# Interface changes in a minibinder directed at a fungal oxidoreductase domain

The target was a Gfo/Idh/MocA-like oxidoreductase C-terminal domain-containing protein from Agaricomycotina. Its binding site was largely helical, with nonpolar surface bordered by charged residues.

Target sequence, possibly a single domain: MRALIKEGKLPDLIDFESRFDVLANWPMGPPGTGSGISYGLGTHLLDQAIALFGKPKAVTAMLINARGIGHPEVEDSFIMHLRYRDSPVIVTLRSVTHSVLSKQVRFIARSLNSSYVKYGLDVQSDQLMKQGMKATDIGFGEEPQEGWGEYGYIVDGKPVFEKIRTHTGSYLDYYRNVGDAIHGRAQLEVTPEDAELGIRIIEVARQSSQEGRTIEVEF

Starting sequence of the 66-residue, two-helix minibinder: MDDILDEFDDDDELDQFLEDFAKELTDRVRQKNPSMTDRQYRLLFNYYLNKFRDAIIILKAEREAQ

All structures and outcomes were computed, and none of these binders was made or assayed. Each mutant was built from the best design so far and compared with it. Changes always refer to binder residues.

## The flanks of the site

With L43Q, the modelled interface deteriorated. In the binder's second helix, L43 had rested against target Y39, I199 and E203. Glutamine kept Y39 and I199 but exchanged E203 for T33, while binder Q40 gained a hydrogen bond to target E203. A polar amide probably suited this partly nonpolar patch less well, and leucine was retained.

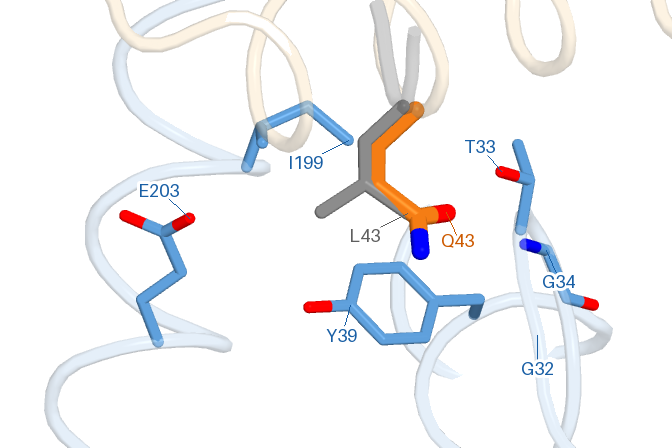
L43Q near target T33, Y39, I199 and E203, with the old side chain in gray, the new one in orange and target residues in blue. Dashes in these pictures mark polar contacts in a single prediction; some don't hold up in repeat predictions, and the text doesn't count them.

D3S and F21Y together improved the modelled interface, and both were carried forward. In the N-terminal loop, D3 had grazed target H183 and R185, whereas serine grazed only H183. In the first helix, tyrosine preserved the ring's packing against target A181 and I182 and added a hydrogen bond to the A181 backbone. That bond may have helped, but neither change was examined alone.

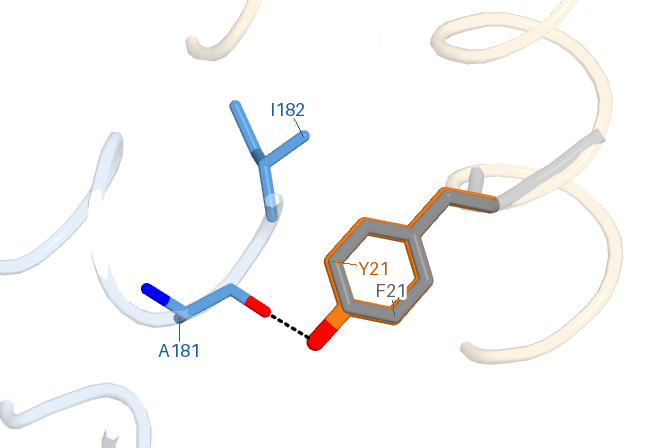
F21Y beside target A181 and I182.

## The N-terminal loop and the central nonpolar face

Combining I4M with L44G caused the modelled interface to deteriorate sharply. Binder I4 had lain against target I182 and H183, and binder L44 against target A195 and E196. The mutant could not be placed reliably on the target, so its contacts were unknown. Glycine removes a side chain and tends to destabilize helices, although methionine may also have contributed.

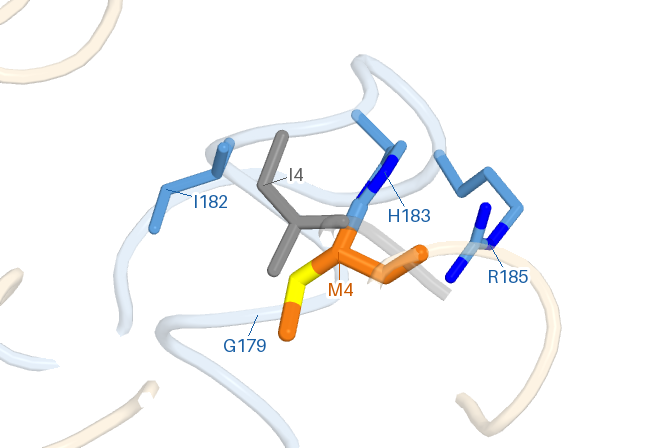
I4M with target G179, I182, H183 and R185.

The modelled interface deteriorated with S3Y and L18S. Tyrosine reached target R185 in place of serine's faint contact with H183, but position 18 lost its hold on target I182. Binder I4 also came away from target I182 and H183, and binder Y21 stopped packing against target A181. Either a bulkier loop or the loss of a nonpolar side chain could have loosened this cluster.

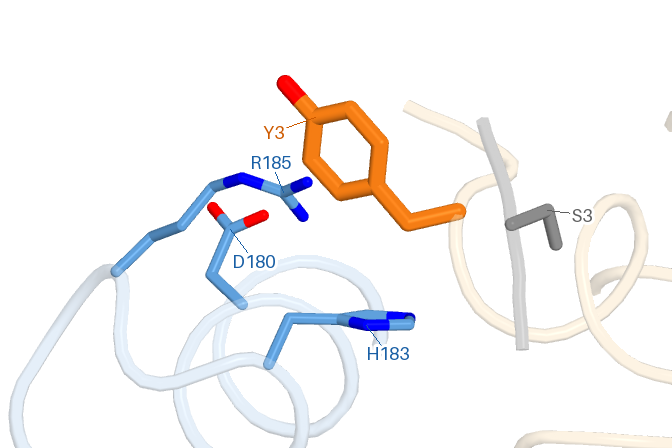
S3Y near target D180, H183 and R185.

L44I and I58L, both in the second helix, produced a large deterioration in the modelled interface. Position 44 kept target E196 but traded A195 for I199, while position 58 added target L172 to its contact with Y175. Elsewhere, binder Y21 lost target A181, and binder E7 no longer packed against target H183. Since the changes only swapped isomers, side-chain shape probably mattered, though the responsible position was unresolved.

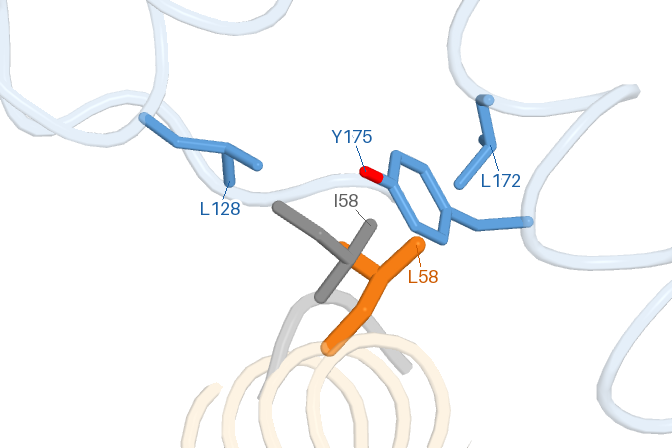
I58L among target L128, L172 and Y175.

F52Y made the modelled interface deteriorate severely. Both rings packed against target V178 and I182, but binder Y21 lost its packing with target A181, and binder R42 its hydrogen bond to the backbone of target G32. The added hydroxyl gained no hydrogen bond to the target, suggesting a cost for burying a polar group in nonpolar surroundings.

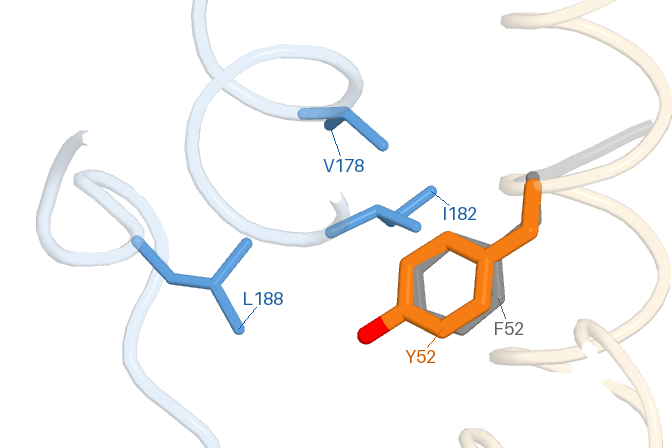
F52Y beside target V178, I182 and L188.

## Along the helices and their connecting loop

I58A with Q66M left the modelled interface essentially unchanged, and neither was kept. Alanine still met target Y175, as isoleucine had, and the terminal methionine brushed target T136 where glutamine had lacked a consistent partner. Binder K51 also gained packing against target V178. A large side chain thus seemed unnecessary at position 58.

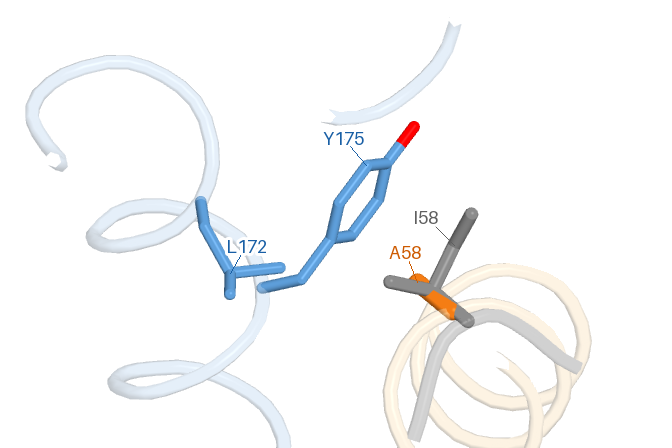
I58A with target L172 and Y175.

After M36K, in the loop between the helices, the modelled interface was much the same. Methionine had leaned on target E196, whereas lysine lay against target R200, bringing like charges together. Hydrogen bonds from binder Y21, N33 and R39 to target A181, E196 and Y39, respectively, disappeared. The contacts did not explain why this was tolerated, and methionine stayed.

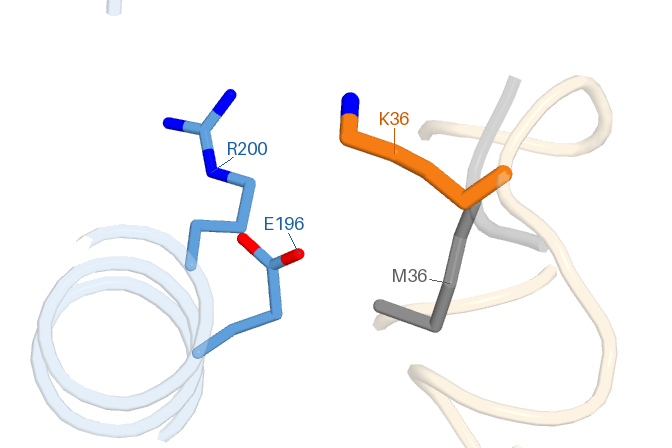
M36K near target E196 and R200.

In the mutant carrying L18M and F52V, the modelled interface deteriorated greatly. Both original side chains had met target I182, and binder F52 had also covered target V178. No dependable bound arrangement emerged for the mutant. Valine, smaller and less suited to a helix, may have left a gap, but its effect could not be separated from that of methionine.

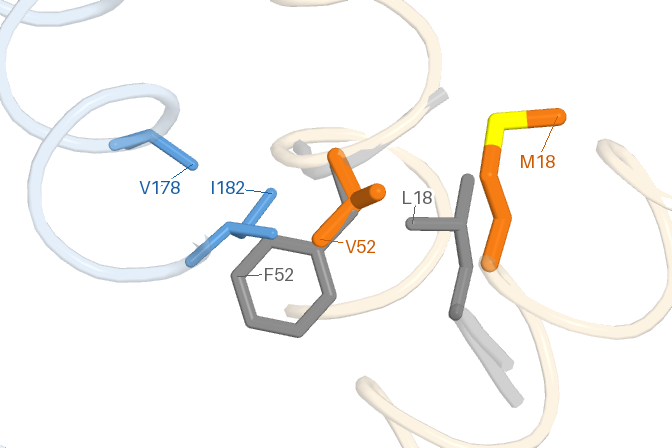
F52V and L18M with target V178 and I182.

I57K made no appreciable difference to the modelled interface and was not adopted. Neither side chain engaged the target consistently, although binder L59 lost contact with target R176. This second-helix position probably lay outside the binding face.

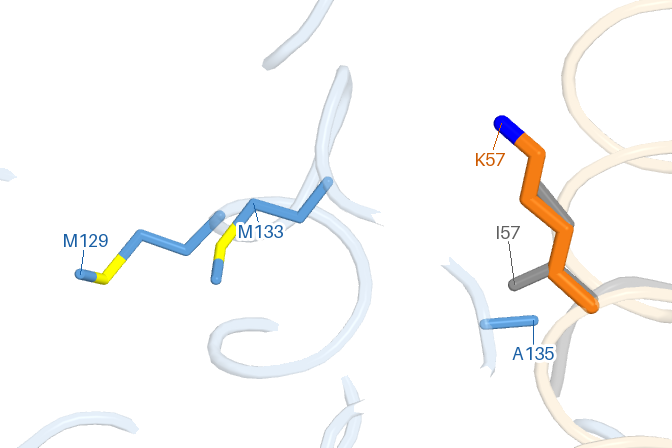
I57K with target M129, M133 and A135.

## The middle of the second helix

With Y48F, the modelled interface improved greatly, and this mutant became the best design so far. In the preceding design, tyrosine had packed only against target P192, whereas phenylalanine reached both P192 and A195. Removing the hydroxyl plausibly let the ring settle on this nonpolar surface without the cost of stripping water from a polar group. The gain came despite the loss of hydrogen bonds from binder Y21 and R42 to the target backbone, and of packing between binder D54 and target Y175.

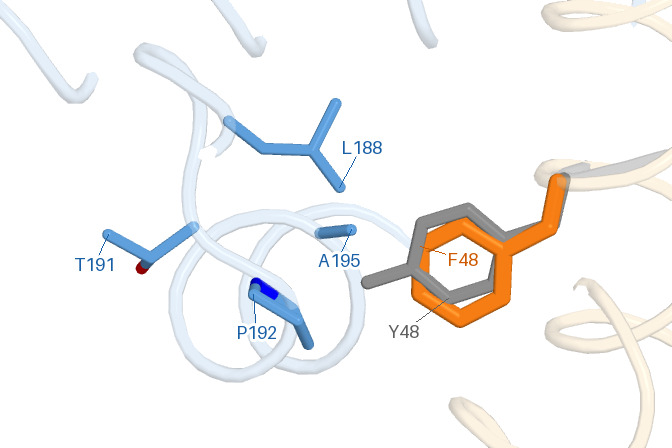
Y48F beside target L188, T191, P192 and A195.

A55W led to a deterioration of the modelled interface. Alanine had touched only target V178, while tryptophan spread across Y175, V178, G179 and I182 and formed a hydrogen bond to the Y175 backbone. However, binder I4 lost its packing with target I182, and the backbones of binder M1 and I4 lost their bonds to target R185 and H183. The large ring apparently crowded out the N-terminal loop.

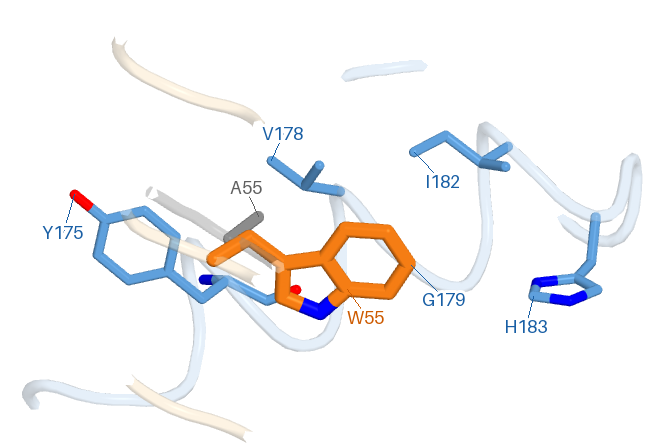
A55W among target Y175, V178, G179 and I182.

The modelled interface deteriorated with F48I. Where phenylalanine had covered target P192 and A195, isoleucine only skimmed P192, and binder E62 also lost target L172. Nonpolar character alone seemed insufficient here without the reach of the ring.

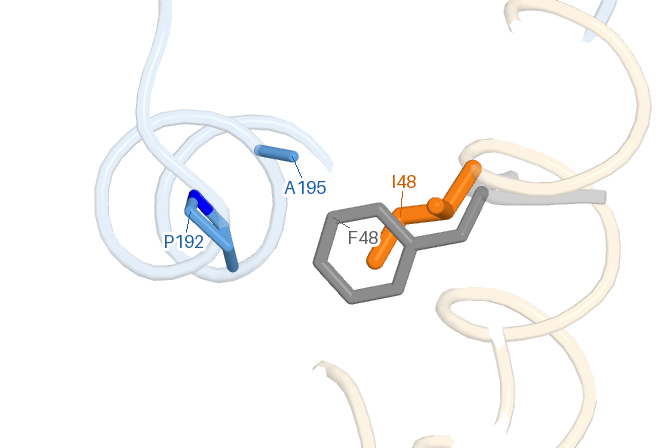
F48I beside target P192 and A195.

## The charged borders and neighbouring positions

Pairing Q40R with K51L left the modelled interface about level. Glutamine had only grazed target R200, whereas arginine formed salt bridges with target E196 and E203 while sitting against the like-charged R200. Leucine kept the packing of binder K51 against target Y174 and V178, but gave up its salt bridge to D47 and hydrogen bond to Y174. The pair was not carried forward.

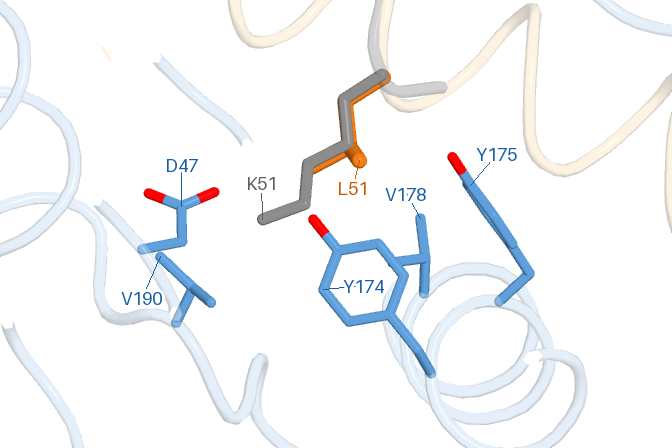
K51L with target D47, Y174 and V178.

Q40R alone had little effect on the modelled interface and was not kept. Arginine again bridged to target E196 and E203 near R200. As in the double mutant, binder R39 lost its salt bridge to target E203 and binder L43 its packing there, so the new contacts may merely have replaced old ones. The comparison also suggested that K51L had cost little, at least alongside Q40R.

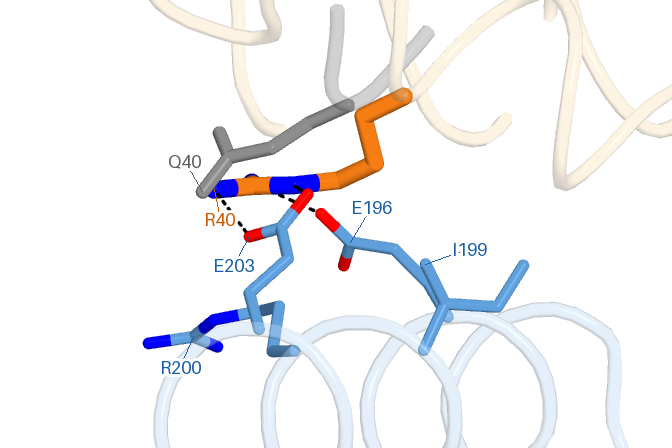
Q40R among target E196, I199, R200 and E203.

When V29A was combined with D54R, the modelled interface deteriorated. In the first helix, valine had fitted against target P192 and E196, which alanine scarcely reached. Arginine lay against target Y175, previously only brushed by aspartate, while binder K51 lost its packing with target Y174. Reduced cover over P192 was a plausible cause, though this mutant alone could not establish it.

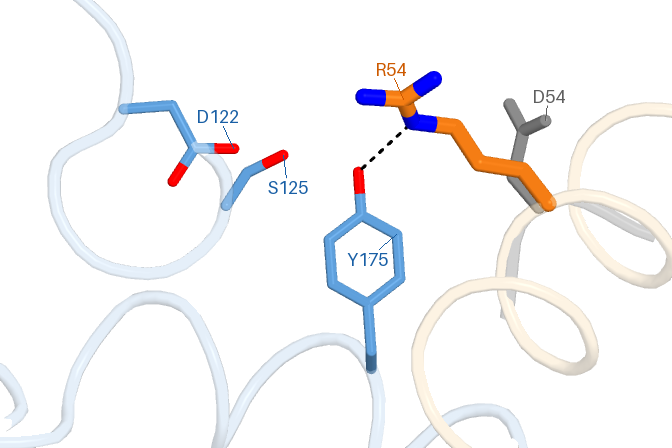
D54R near target D122, S125 and Y175.

S3A and F48K brought a steep deterioration in the modelled interface. Serine had made only glancing contact with target H183, while phenylalanine had covered target P192 and A195. The mutant's placement was too uncertain to assign new contacts. A charge on that nonpolar patch was the likelier cause, given the other variants at position 48, but S3A was not examined separately.

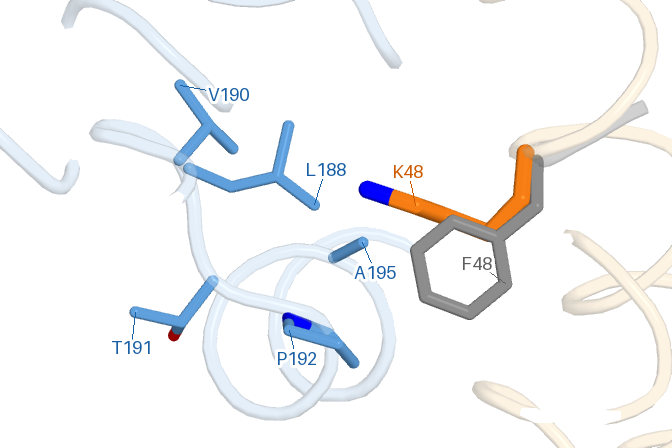
F48K with target L188, V190, P192 and A195.

With M1S and D54R, the modelled interface held roughly steady, and neither change was retained. Position 1 kept its hydrogen bond to target R185, as might be expected of a bond made through the backbone. Arginine again turned a marginal contact with target Y175 into packing. Its apparent tolerance here pointed to V29A as the more probable liability in the earlier pairing.

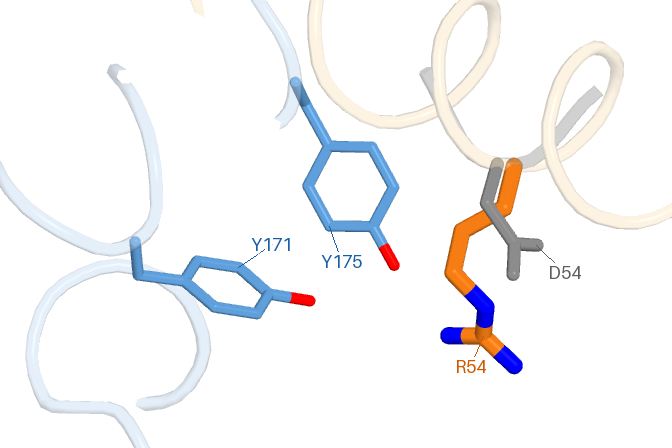
D54R beside target Y171 and Y175.

## The interface as a whole

The best design overall carried D3S, F21Y and Y48F. Its modelled interface was greatly improved over that of the starting design and was predicted with confidence.

Its sequence was: MDSILDEFDDDDELDQFLEDYAKELTDRVRQKNPSMTDRQYRLLFNYFLNKFRDAIIILKAEREAQ

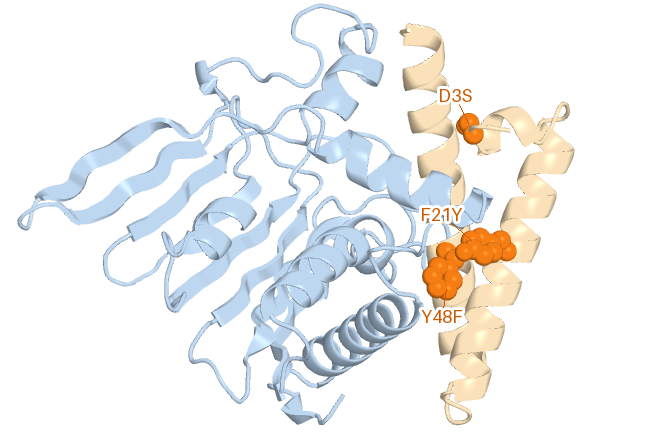
The whole final complex, with the target in pale blue, the binder in pale orange and side chains differing from the start as orange spheres.

The predictions favored closely fitted nonpolar side chains over two target patches. At target P192 and A195, phenylalanine was the best residue tried at binder position 48, with V29 and L44 alongside. At target V178, A181 and I182, the favored arrangement was binder F52 with I4, F17, L18, Y21 and a small residue at position 55. Leucine was also preferred to glutamine at binder position 43, against target Y39 and I199. The evidence for binder positions 4, 18, 21, 29 and 44 came only from paired changes and was less certain.

Binder positions 36, 40 and 57 tolerated a positive charge, but new salt bridges at the border brought no predicted gain. Above all, the predictions favored keeping hydroxyls off the rings at binder positions 48 and 52, avoiding smaller or polar replacements on the nonpolar face, and leaving the N-terminal loop room to reach target I182 and H183.